Residue replacements in a minibinder designed against Nevskia TsaE

The target is TsaE from Nevskia, the ATPase subunit of the tRNA (adenosine(37)-N6)-threonylcarbamoyltransferase complex. The site comprises its N-terminal strand and a neighboring helical stretch at the C terminus. All structures and outcomes described here are computed predictions, and no binding has been measured.

Target sequence: MSRLTIKLADDIATEALGARLAAETASQPGGVIYLQGTLGAGKTTLARGFLRSLGVSGSIRSPTYTLIEPYRIGDQDLLHVDLYRLKHPDELEGLGLDDYPPSRCWWLVEWPECGTGFLPLASLVVRLSADGEGRLAELETTAEWPLIAARWPEIVPNLR

Starting minibinder, 86 residues: MRGSGGMVVKIRAKNEEDRELMERFAEKMMRQFREYLRRNPNVTIEAEVYFDGDEFVNKMVLLDDSGPLEMTLTMDREDLEAAVRQ

The two are predicted to dock like this:
Amino acid sequence: MSRLTIKLADDIATEALGARLAAETASQPGGVIYLQGTLGAGKTTLARGFLRSLGVSGSIRSPTYTLIEPYRIGDQDLLHVDLYRLKHPDELEGLGLDDYPPSRCWWLVEWPECGTGFLPLASLVVRLSADGEGRLAELETTAEWPLIAARWPEIVPNLR
Amino acid sequence: MRGSGGMVVKIRAKNEEDRELMERFAEKMMRQFREYLRRNPNVTIEAEVYFDGDEFVNKMVLLDDSGPLEMTLTMDREDLEAAVRQ
Repeated sequence: MSRLTIKLADDIATEALGARLAAETASQPGGVIYLQGTLGAGKTTLARGFLRSLGVSGSIRSPTYTLIEPYRIGDQDLLHVDLYRLKHPDELEGLGLDDYPPSRCWWLVEWPECGTGFLPLASLVVRLSADGEGRLAELETTAEWPLIAARWPEIVPNLR
Repeated sequence: MRGSGGMVVKIRAKNEEDRELMERFAEKMMRQFREYLRRNPNVTIEAEVYFDGDEFVNKMVLLDDSGPLEMTLTMDREDLEAAVRQ
């Protein structure tokens, strides 16, 4: 198990982390990223950086009411998920998620704890928390995704 | 250890086995940053690597015109050994 902790000075740095994580999608056709943290911790800011870096244009907002927002950029399927308003985890079964298998689609999931037991296994967990005027981002991988250590130098240079 | 451009890695090892393993990590890390530092001559990177008990720690500060970026990578020995294998 490896863990990378990054101090993020502001929203610009948080978006840059999202953009850097999006660069990792080039190495795999799909996967699942969990974004954890309290309200206002920067999850949507990171998600915006991720999606915009892959070519999503326009206003990017968390799909808090619709729960899911699909995107297609070239041949890549992307799914932005926000489970804040999910009442019961089994409601995920009614959302048509079978159309977006994680083997061929990148999922970006805010509030994954609300969907416990009904979400695909995370490739990467990002935990955001307050750190003075900025944030701490803790990145942790599961055994099924390349170890952060093997890819850490590729992540660091682009965090600006 | 010193890399090309503005990268320095300080290794704090208590024994030669740990030093050798951490030197291999540092060498791999410096190779992966080589092109980035070539393209970004205003950037310096200082890193310190050591074991805290069974945990490998890599503390890095990347400094450019926007100021410092502080990062800490941790992993256990088995993961470090995997990361340095070819």

Each step modifies the best design so far, called the parent, and its replacements carry forward only if the variant improves on it. Residues belong to the binder unless identified as the target's.

Step 1 changes Tyr36 to Ile in helix 1, where the tyrosine rests against target Pro157. The replacement improves predicted affinity and is kept. The binder shifts: Ile36 meets target Pro153 and Leu159, Val43 and Leu62 reach the same leucine, and Arg39 hydrogen-bonds to the backbone of target Arg160. The smaller side chain may let a hydrophobic cluster form in this setting.

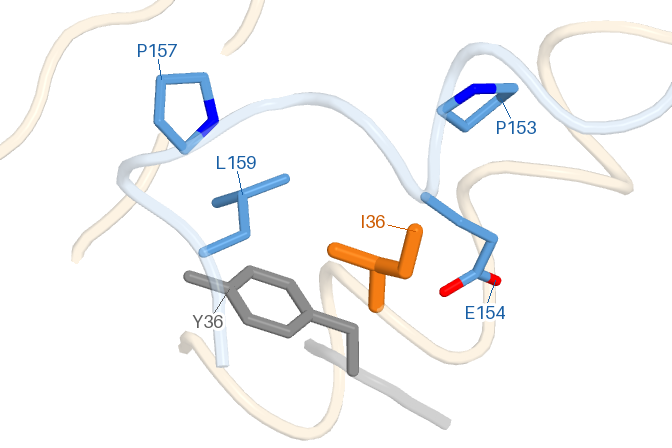
Tyr36 to Ile near target Pro153, Pro157 and Leu159, with the old side chain gray, the new one orange and target residues blue. In every panel, a dashed line is a polar contact in that particular model; only those that persist from model to model count as bonds in the text.

Step 2 changes Asn58 to Ile, Leu62 to Asp, Met71 to Tyr and Asp79 to Leu. In order, the old residues graze target Trp152, contact target Leu159, lie against target Ile6 and Val156, and hydrogen-bond to target Met1. Predicted recognition is far poorer than in the parent. No reliable complex emerges, perhaps because charged or bulkier groups disrupt nonpolar contacts.

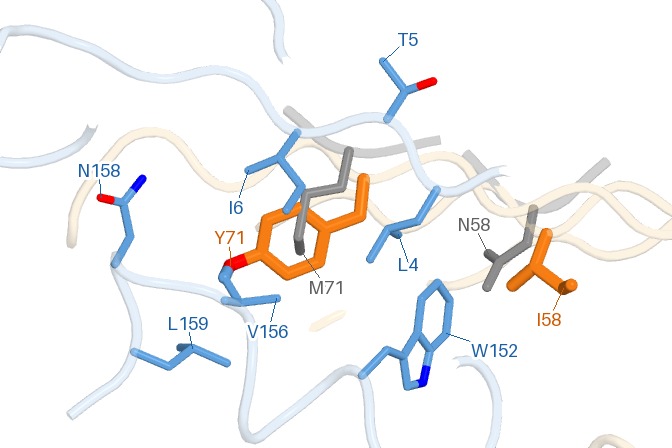
Met71 to Tyr and Asn58 to Ile near target Ile6, Trp152 and Val156.

Step 3 changes Ile36 to His, Phe56 to Tyr, Leu73 to Gly and Met75 to Phe. Ile36 adjoins target Pro153 and Leu159, Leu73 covers target Leu4 and Trp152, Met75 touches target Ser2, and Phe56 has no lasting contact. The modelled interaction loses much of its strength. Its geometry is uncertain, but glycine probably both removes packing and loosens strand 5.

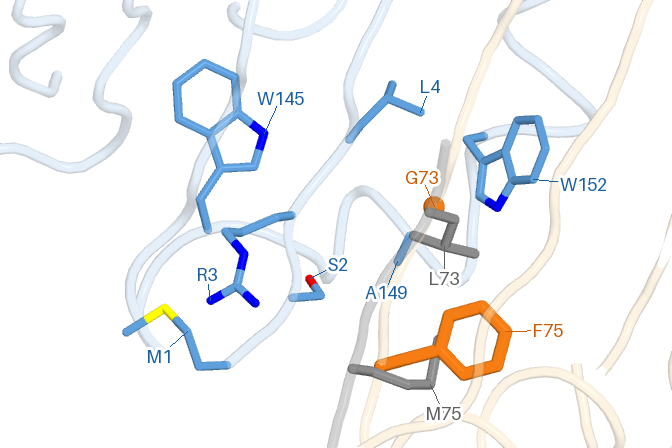
Met75 to Phe and Leu73 to Gly near target Ser2, Leu4 and Trp152.

Step 4 changes Ile36 to His and Leu62 to Phe, both beside target Leu159, with Arg39 to Pro and Asp79 to Thr, whose old residues bond to the target backbone at Arg160 and Met1 respectively. The set weakens predicted affinity. In a shifted pose, Phe62 reaches target Pro153 and Val156 and Thr79 keeps its bond, but His36 only brushes target Glu154 and Pro39 disengages. Proline may distort helix 1.

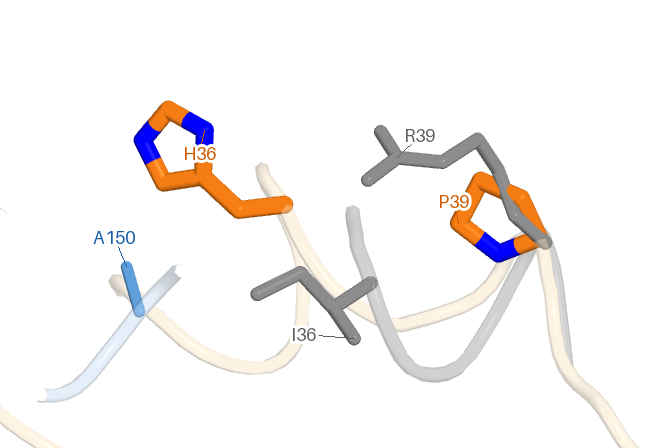
Ile36 to His and Arg39 to Pro with target Ala150, the old binder superposed on the new pose.

Step 5 changes Val43 to Trp, Glu55 to Gln, Thr74 to Trp and Asp79 to Tyr. Val43 touches target Leu159, Thr74 and Asp79 bond to the target backbone at Arg3 and Met1, and Glu55 is unengaged. Predicted recognition is poorer. Both bonds survive and the aromatic rings add contacts, but positions 36, 43 and 62 leave target Leu159, which may outweigh the additions.

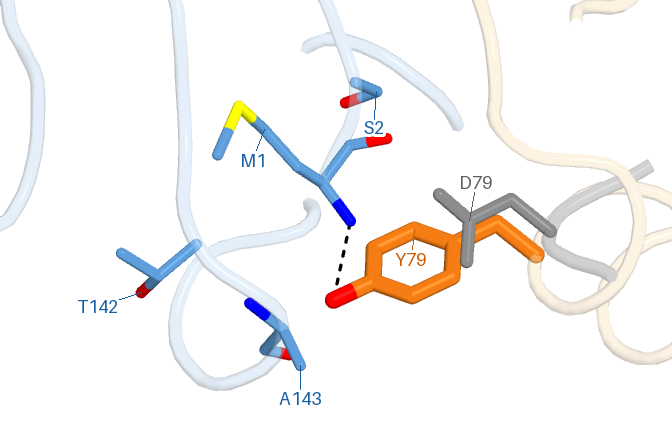
Asp79 to Tyr near target Met1 and Ala143.

Step 6 changes Met29 to Gln, Met60 to Ala, Ser66 to Glu and Met71 to Val. Met29 and Met60 lie against target Trp152, Met71 touches target Ile6 and Val156, and Ser66 is free. The modelled interaction gains strength, and this variant becomes the parent. The binder resettles with Ala60 and Val71 against target Trp152, Asn58 hydrogen-bonded to it, and Glu66 just reaching target Arg160. Smaller side chains plausibly accommodate the indole better, although no single replacement can be credited.

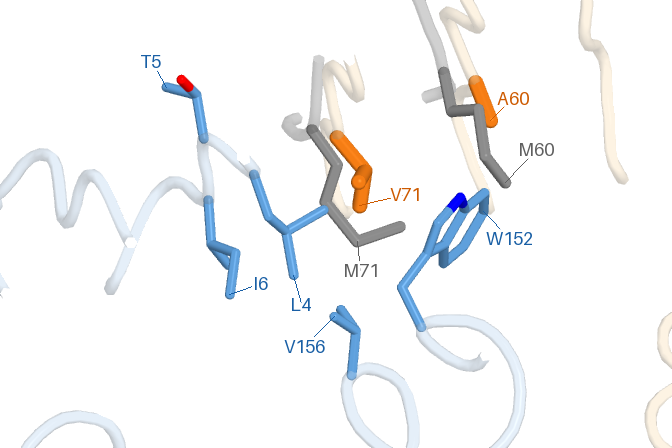
Met71 to Val and Met60 to Ala near target Ile6, Trp152 and Val156.

Step 7 changes Phe33 to Tyr, Ala60 to Met and Leu73 to Ala, all contacting target Trp152, and Met75 to Phe, contacting target Ala150. The set greatly weakens predicted affinity. Ala73 retains only target Ala149, and Asn58 loses its hydrogen bond, suggesting a poorer fit around the tryptophan.

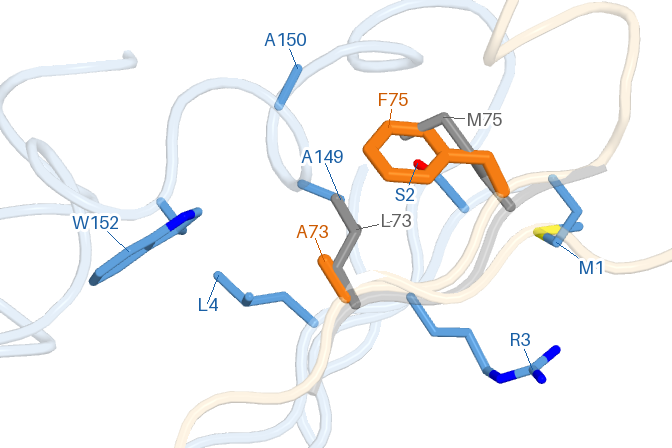
Leu73 to Ala and Met75 to Phe near target Ala149, Ala150 and Trp152.

Step 8 changes Phe33 to Asp, Leu73 to Ile, Asp76 to Val and Ala83 to Gly. Phe33 and Leu73 border target Trp152, Asp76 bonds to target Met1, and Ala83 grazes target Leu147 and Ala150. Predicted recognition is far poorer, with no dependable placement. A carboxylate against the target's nonpolar patch is one likely cost.

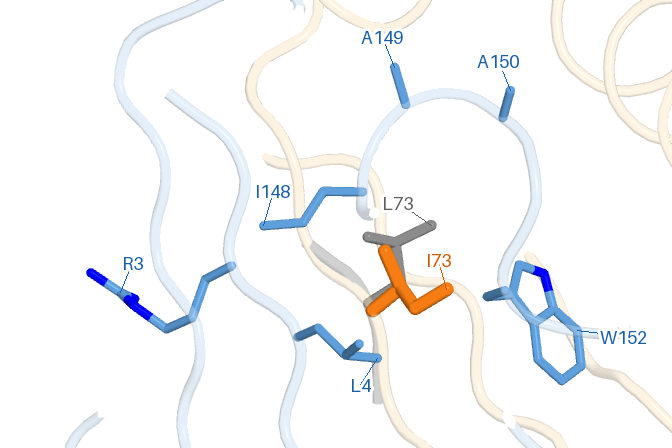
Leu73 to Ile near target Leu4, Ala149 and Trp152.

Step 9 changes Leu69 to His, Glu70 to Arg, Leu73 to Phe and Asp76 to Glu along strand 5. Their respective partners include target Val156, Lys7, Trp152 and Met1. The modelled interaction loses much of its strength, and docking is unresolved. Arginine would turn the salt bridge with target Lys7 into a repulsion, which may contribute.

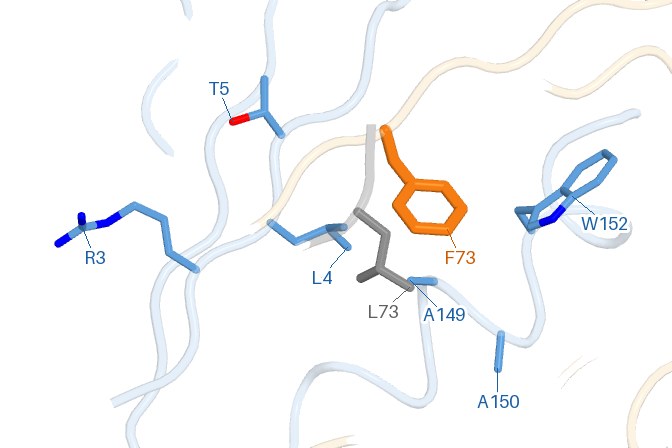
Leu73 to Phe near target Leu4, Ala149 and Trp152.

Step 10 changes Asn15 to Asp, off the interface, with Gln29 to Met, Phe33 to Asn and Ala60 to Met, all around target Trp152. The set sharply weakens predicted affinity and yields no trustworthy pose. Losing the phenyl ring against target Trp152 and Pro153 is a plausible cause.

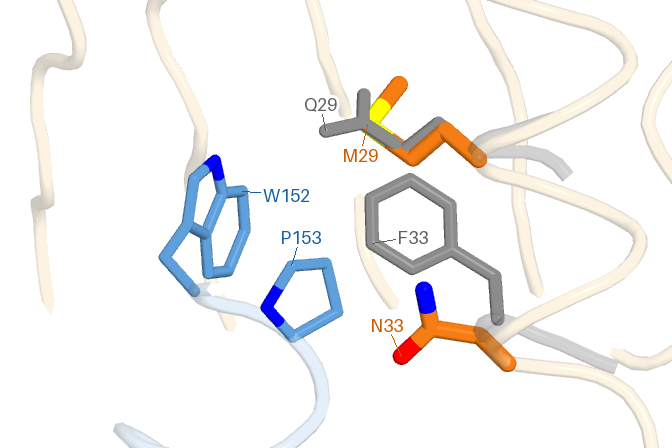
Phe33 to Asn and Gln29 to Met near target Trp152 and Pro153, the variant superposed on the parent's pose.

Step 11 changes Val61 to Ile, Glu66 to Gly, Glu70 to Val and Val71 to Leu. Val61 is unengaged, Glu66 brushes target Arg160, Glu70 pairs with target Lys7, and Val71 touches target Trp152 and Val156. Predicted recognition is far poorer. The arrangement is uncertain, but removing acids near basic target residues may be costly.

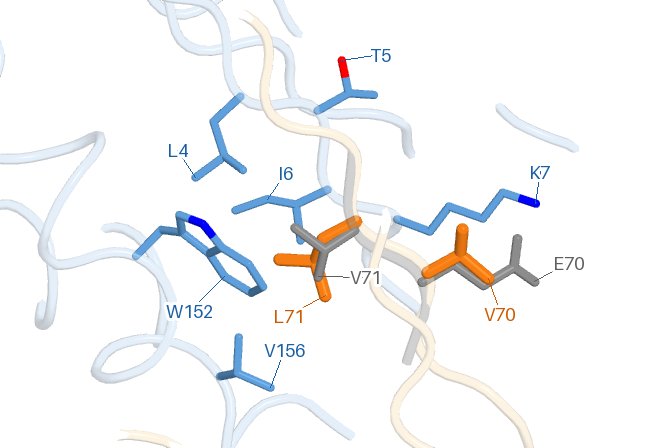
Val71 to Leu and Glu70 to Val near target Lys7, Trp152 and Val156.

Step 12 changes Gln29 to Asn, Gln32 to Lys, Leu73 to Ala and Gln86 to Arg. Gln29 and Gln86 make only marginal contacts, Gln32 hydrogen-bonds to target Glu154, and Leu73 spans target Leu4, Ala149 and Trp152. The modelled interaction loses strength. Lys32 forms a salt bridge with target Glu154 but approaches the like-charged target Arg151, and Ala73 again reaches only target Ala149. Either drawback could offset the new ion pair.

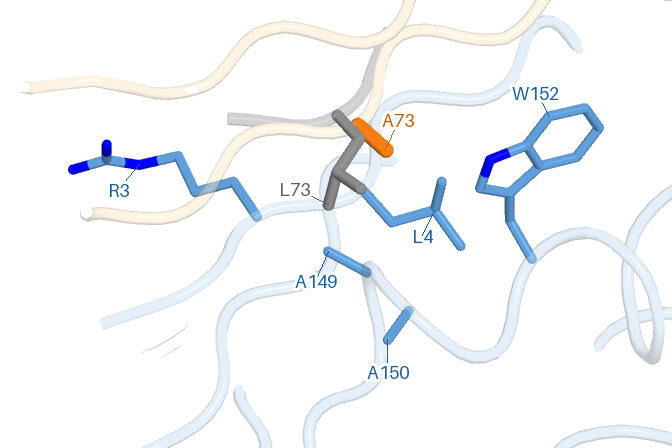
Leu73 to Ala near target Leu4, Ala149 and Trp152.

Step 13 changes Val8 to Thr, Asn58 to Val, Val61 to Thr and Glu66 to Ala. Neither original valine engages the target, whereas Asn58 bonds to target Trp152 and Glu66 grazes target Arg160. The set weakens predicted affinity. The binder moves, Ala66 is free, Ala60 leaves the tryptophan and Val58 scarcely reaches it, consistent with a role for hydrogen bonding at position 58.

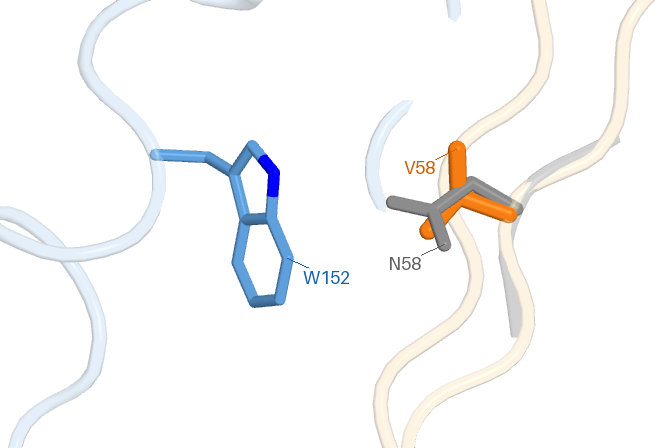
Asn58 to Val beside target Trp152.

Step 14 changes Gln29 to Tyr, Met75 to Ile, Asp76 to Phe and Ala83 to Val. Gln29 skims target Trp152 and Pro153, Met75 and Ala83 border target Ala150, and Asp76 bonds to target Met1. Predicted recognition is far poorer. With no settled pose, contacts cannot explain the loss.

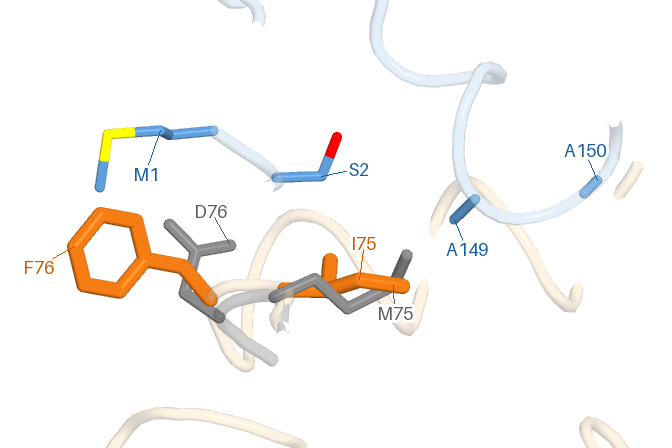
Met75 to Ile and Asp76 to Phe near target Met1, Ser2 and Ala150.

Step 15 changes Ile36 to Tyr, Arg39 to Glu, Asn58 to Glu and Ala83 to Phe. Ile36 touches target Pro153 and Pro157, Arg39 is now free, Asn58 bonds to target Trp152, and Ala83 grazes target Leu147 and Ala150. The modelled interaction gains greatly in strength, and all four are kept. Glu58 both bonds to and rests against the tryptophan, Phe83 covers target Ala150, Tyr36 meets target Pro157, and Glu39 stays free. Fuller packing along the target helix may be responsible. Since Tyr36 reverses step 1, it either suits the new surroundings or is carried by the other replacements.

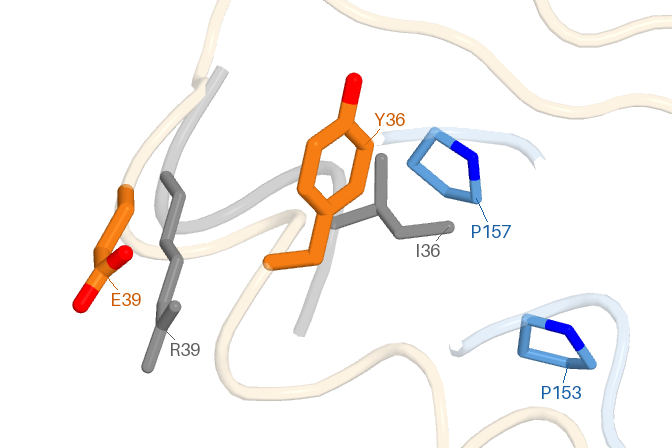
Ile36 to Tyr and Arg39 to Glu with target Pro153 and Pro157.

Step 16 changes Phe33 to Leu, Pro68 to Gln, Thr72 to Lys and Asp76 to Tyr. Phe33 contacts target Trp152 and Pro153, Pro68 brushes target Arg160, and Thr72 and Asp76 pair with the target backbone at Thr5 and Met1. The set greatly weakens predicted affinity. Lys72 preserves its pairing, but Leu33 misses the tryptophan, Tyr76 lacks the hydrogen bonds, and Glu66 loses a salt bridge with target Arg160. These losses probably add up.

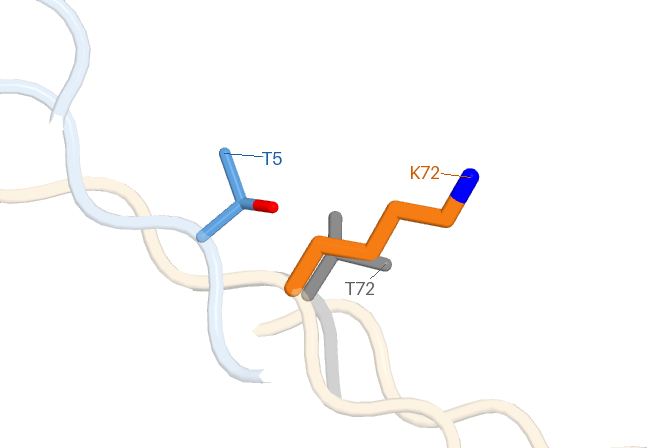
Thr72 to Lys beside target Thr5.

Step 17 changes Gln32 to Met, Pro68 to Gln, Asp79 to Thr and Gln86 to Phe. Gln32 bonds to the backbone of target Ala150 and Asp79 to target Met1 and Ser2, while the others touch only lightly. Predicted recognition is far poorer. Met32 packs without its hydrogen bond and Thr79 bonds only to target Met1, suggesting that the lost polar contacts matter.

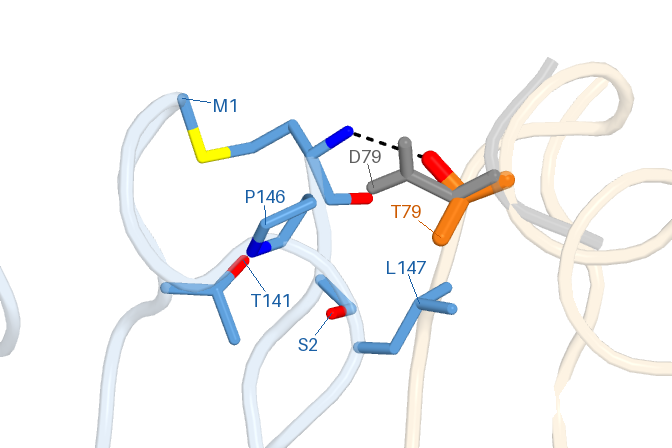
Asp79 to Thr near target Met1 and Ser2.

Step 18 changes Leu62 to Met, Glu66 to Trp, Leu73 to Phe and Asp79 to Ser, whose respective partners include target Pro157, Arg160, Trp152 and Ser2. The modelled interaction loses much of its strength. The binder is displaced, with Trp66 near target Arg20, Phe73 spread across the target's strand and helix, Met62 detached and Ser79 nearly so. The larger rings may pull it away from its polar anchors.

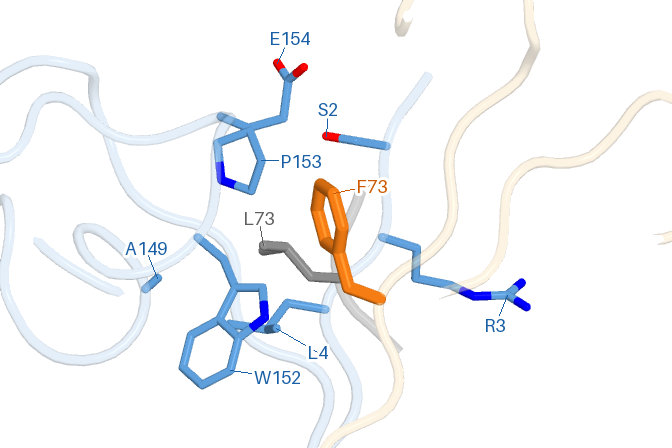
Leu73 to Phe near target Leu4, Trp152 and Pro153.

The best design is that of step 15, predicted to bind far better than the start. Its net replacements are Met29 to Gln, Arg39 to Glu, Asn58 to Glu, Met60 to Ala, Ser66 to Glu, Met71 to Val and Ala83 to Phe.

Final sequence: MRGSGGMVVKIRAKNEEDRELMERFAEKQMRQFREYLRENPNVTIEAEVYFDGDEFVEKAVLLDDEGPLEVTLTMDREDLEAFVRQ

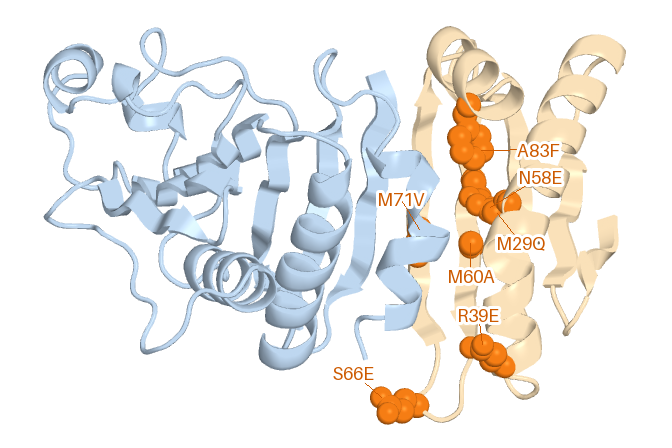
The final complex, with the target pale blue, the binder pale orange and side chains that differ from the start as orange spheres.

The predictions favor a binder that pairs with the target's N-terminal strand through the backbone at positions 72, 74 and 76 and surrounds target Trp152. Because most replacements come in groups, individual preferences are inferred. Around the tryptophan, the favored side chains are nonpolar Phe33 and Leu73, compact Ala60 and Val71, and a hydrogen-bond acceptor at 58. Nonpolar surfaces at 36 and 62 cover target Pro157, and those at 75 and 83 cover target Ala150. Asp76 and Asp79 hold the target's N terminus, while acids at 64 and 66 meet target Arg160. The predictions disfavor crowding the tryptophan or removing these polar anchors, and every variant replacing Phe33, Leu73, Asp76 or Asp79 is expected to bind less well than its parent.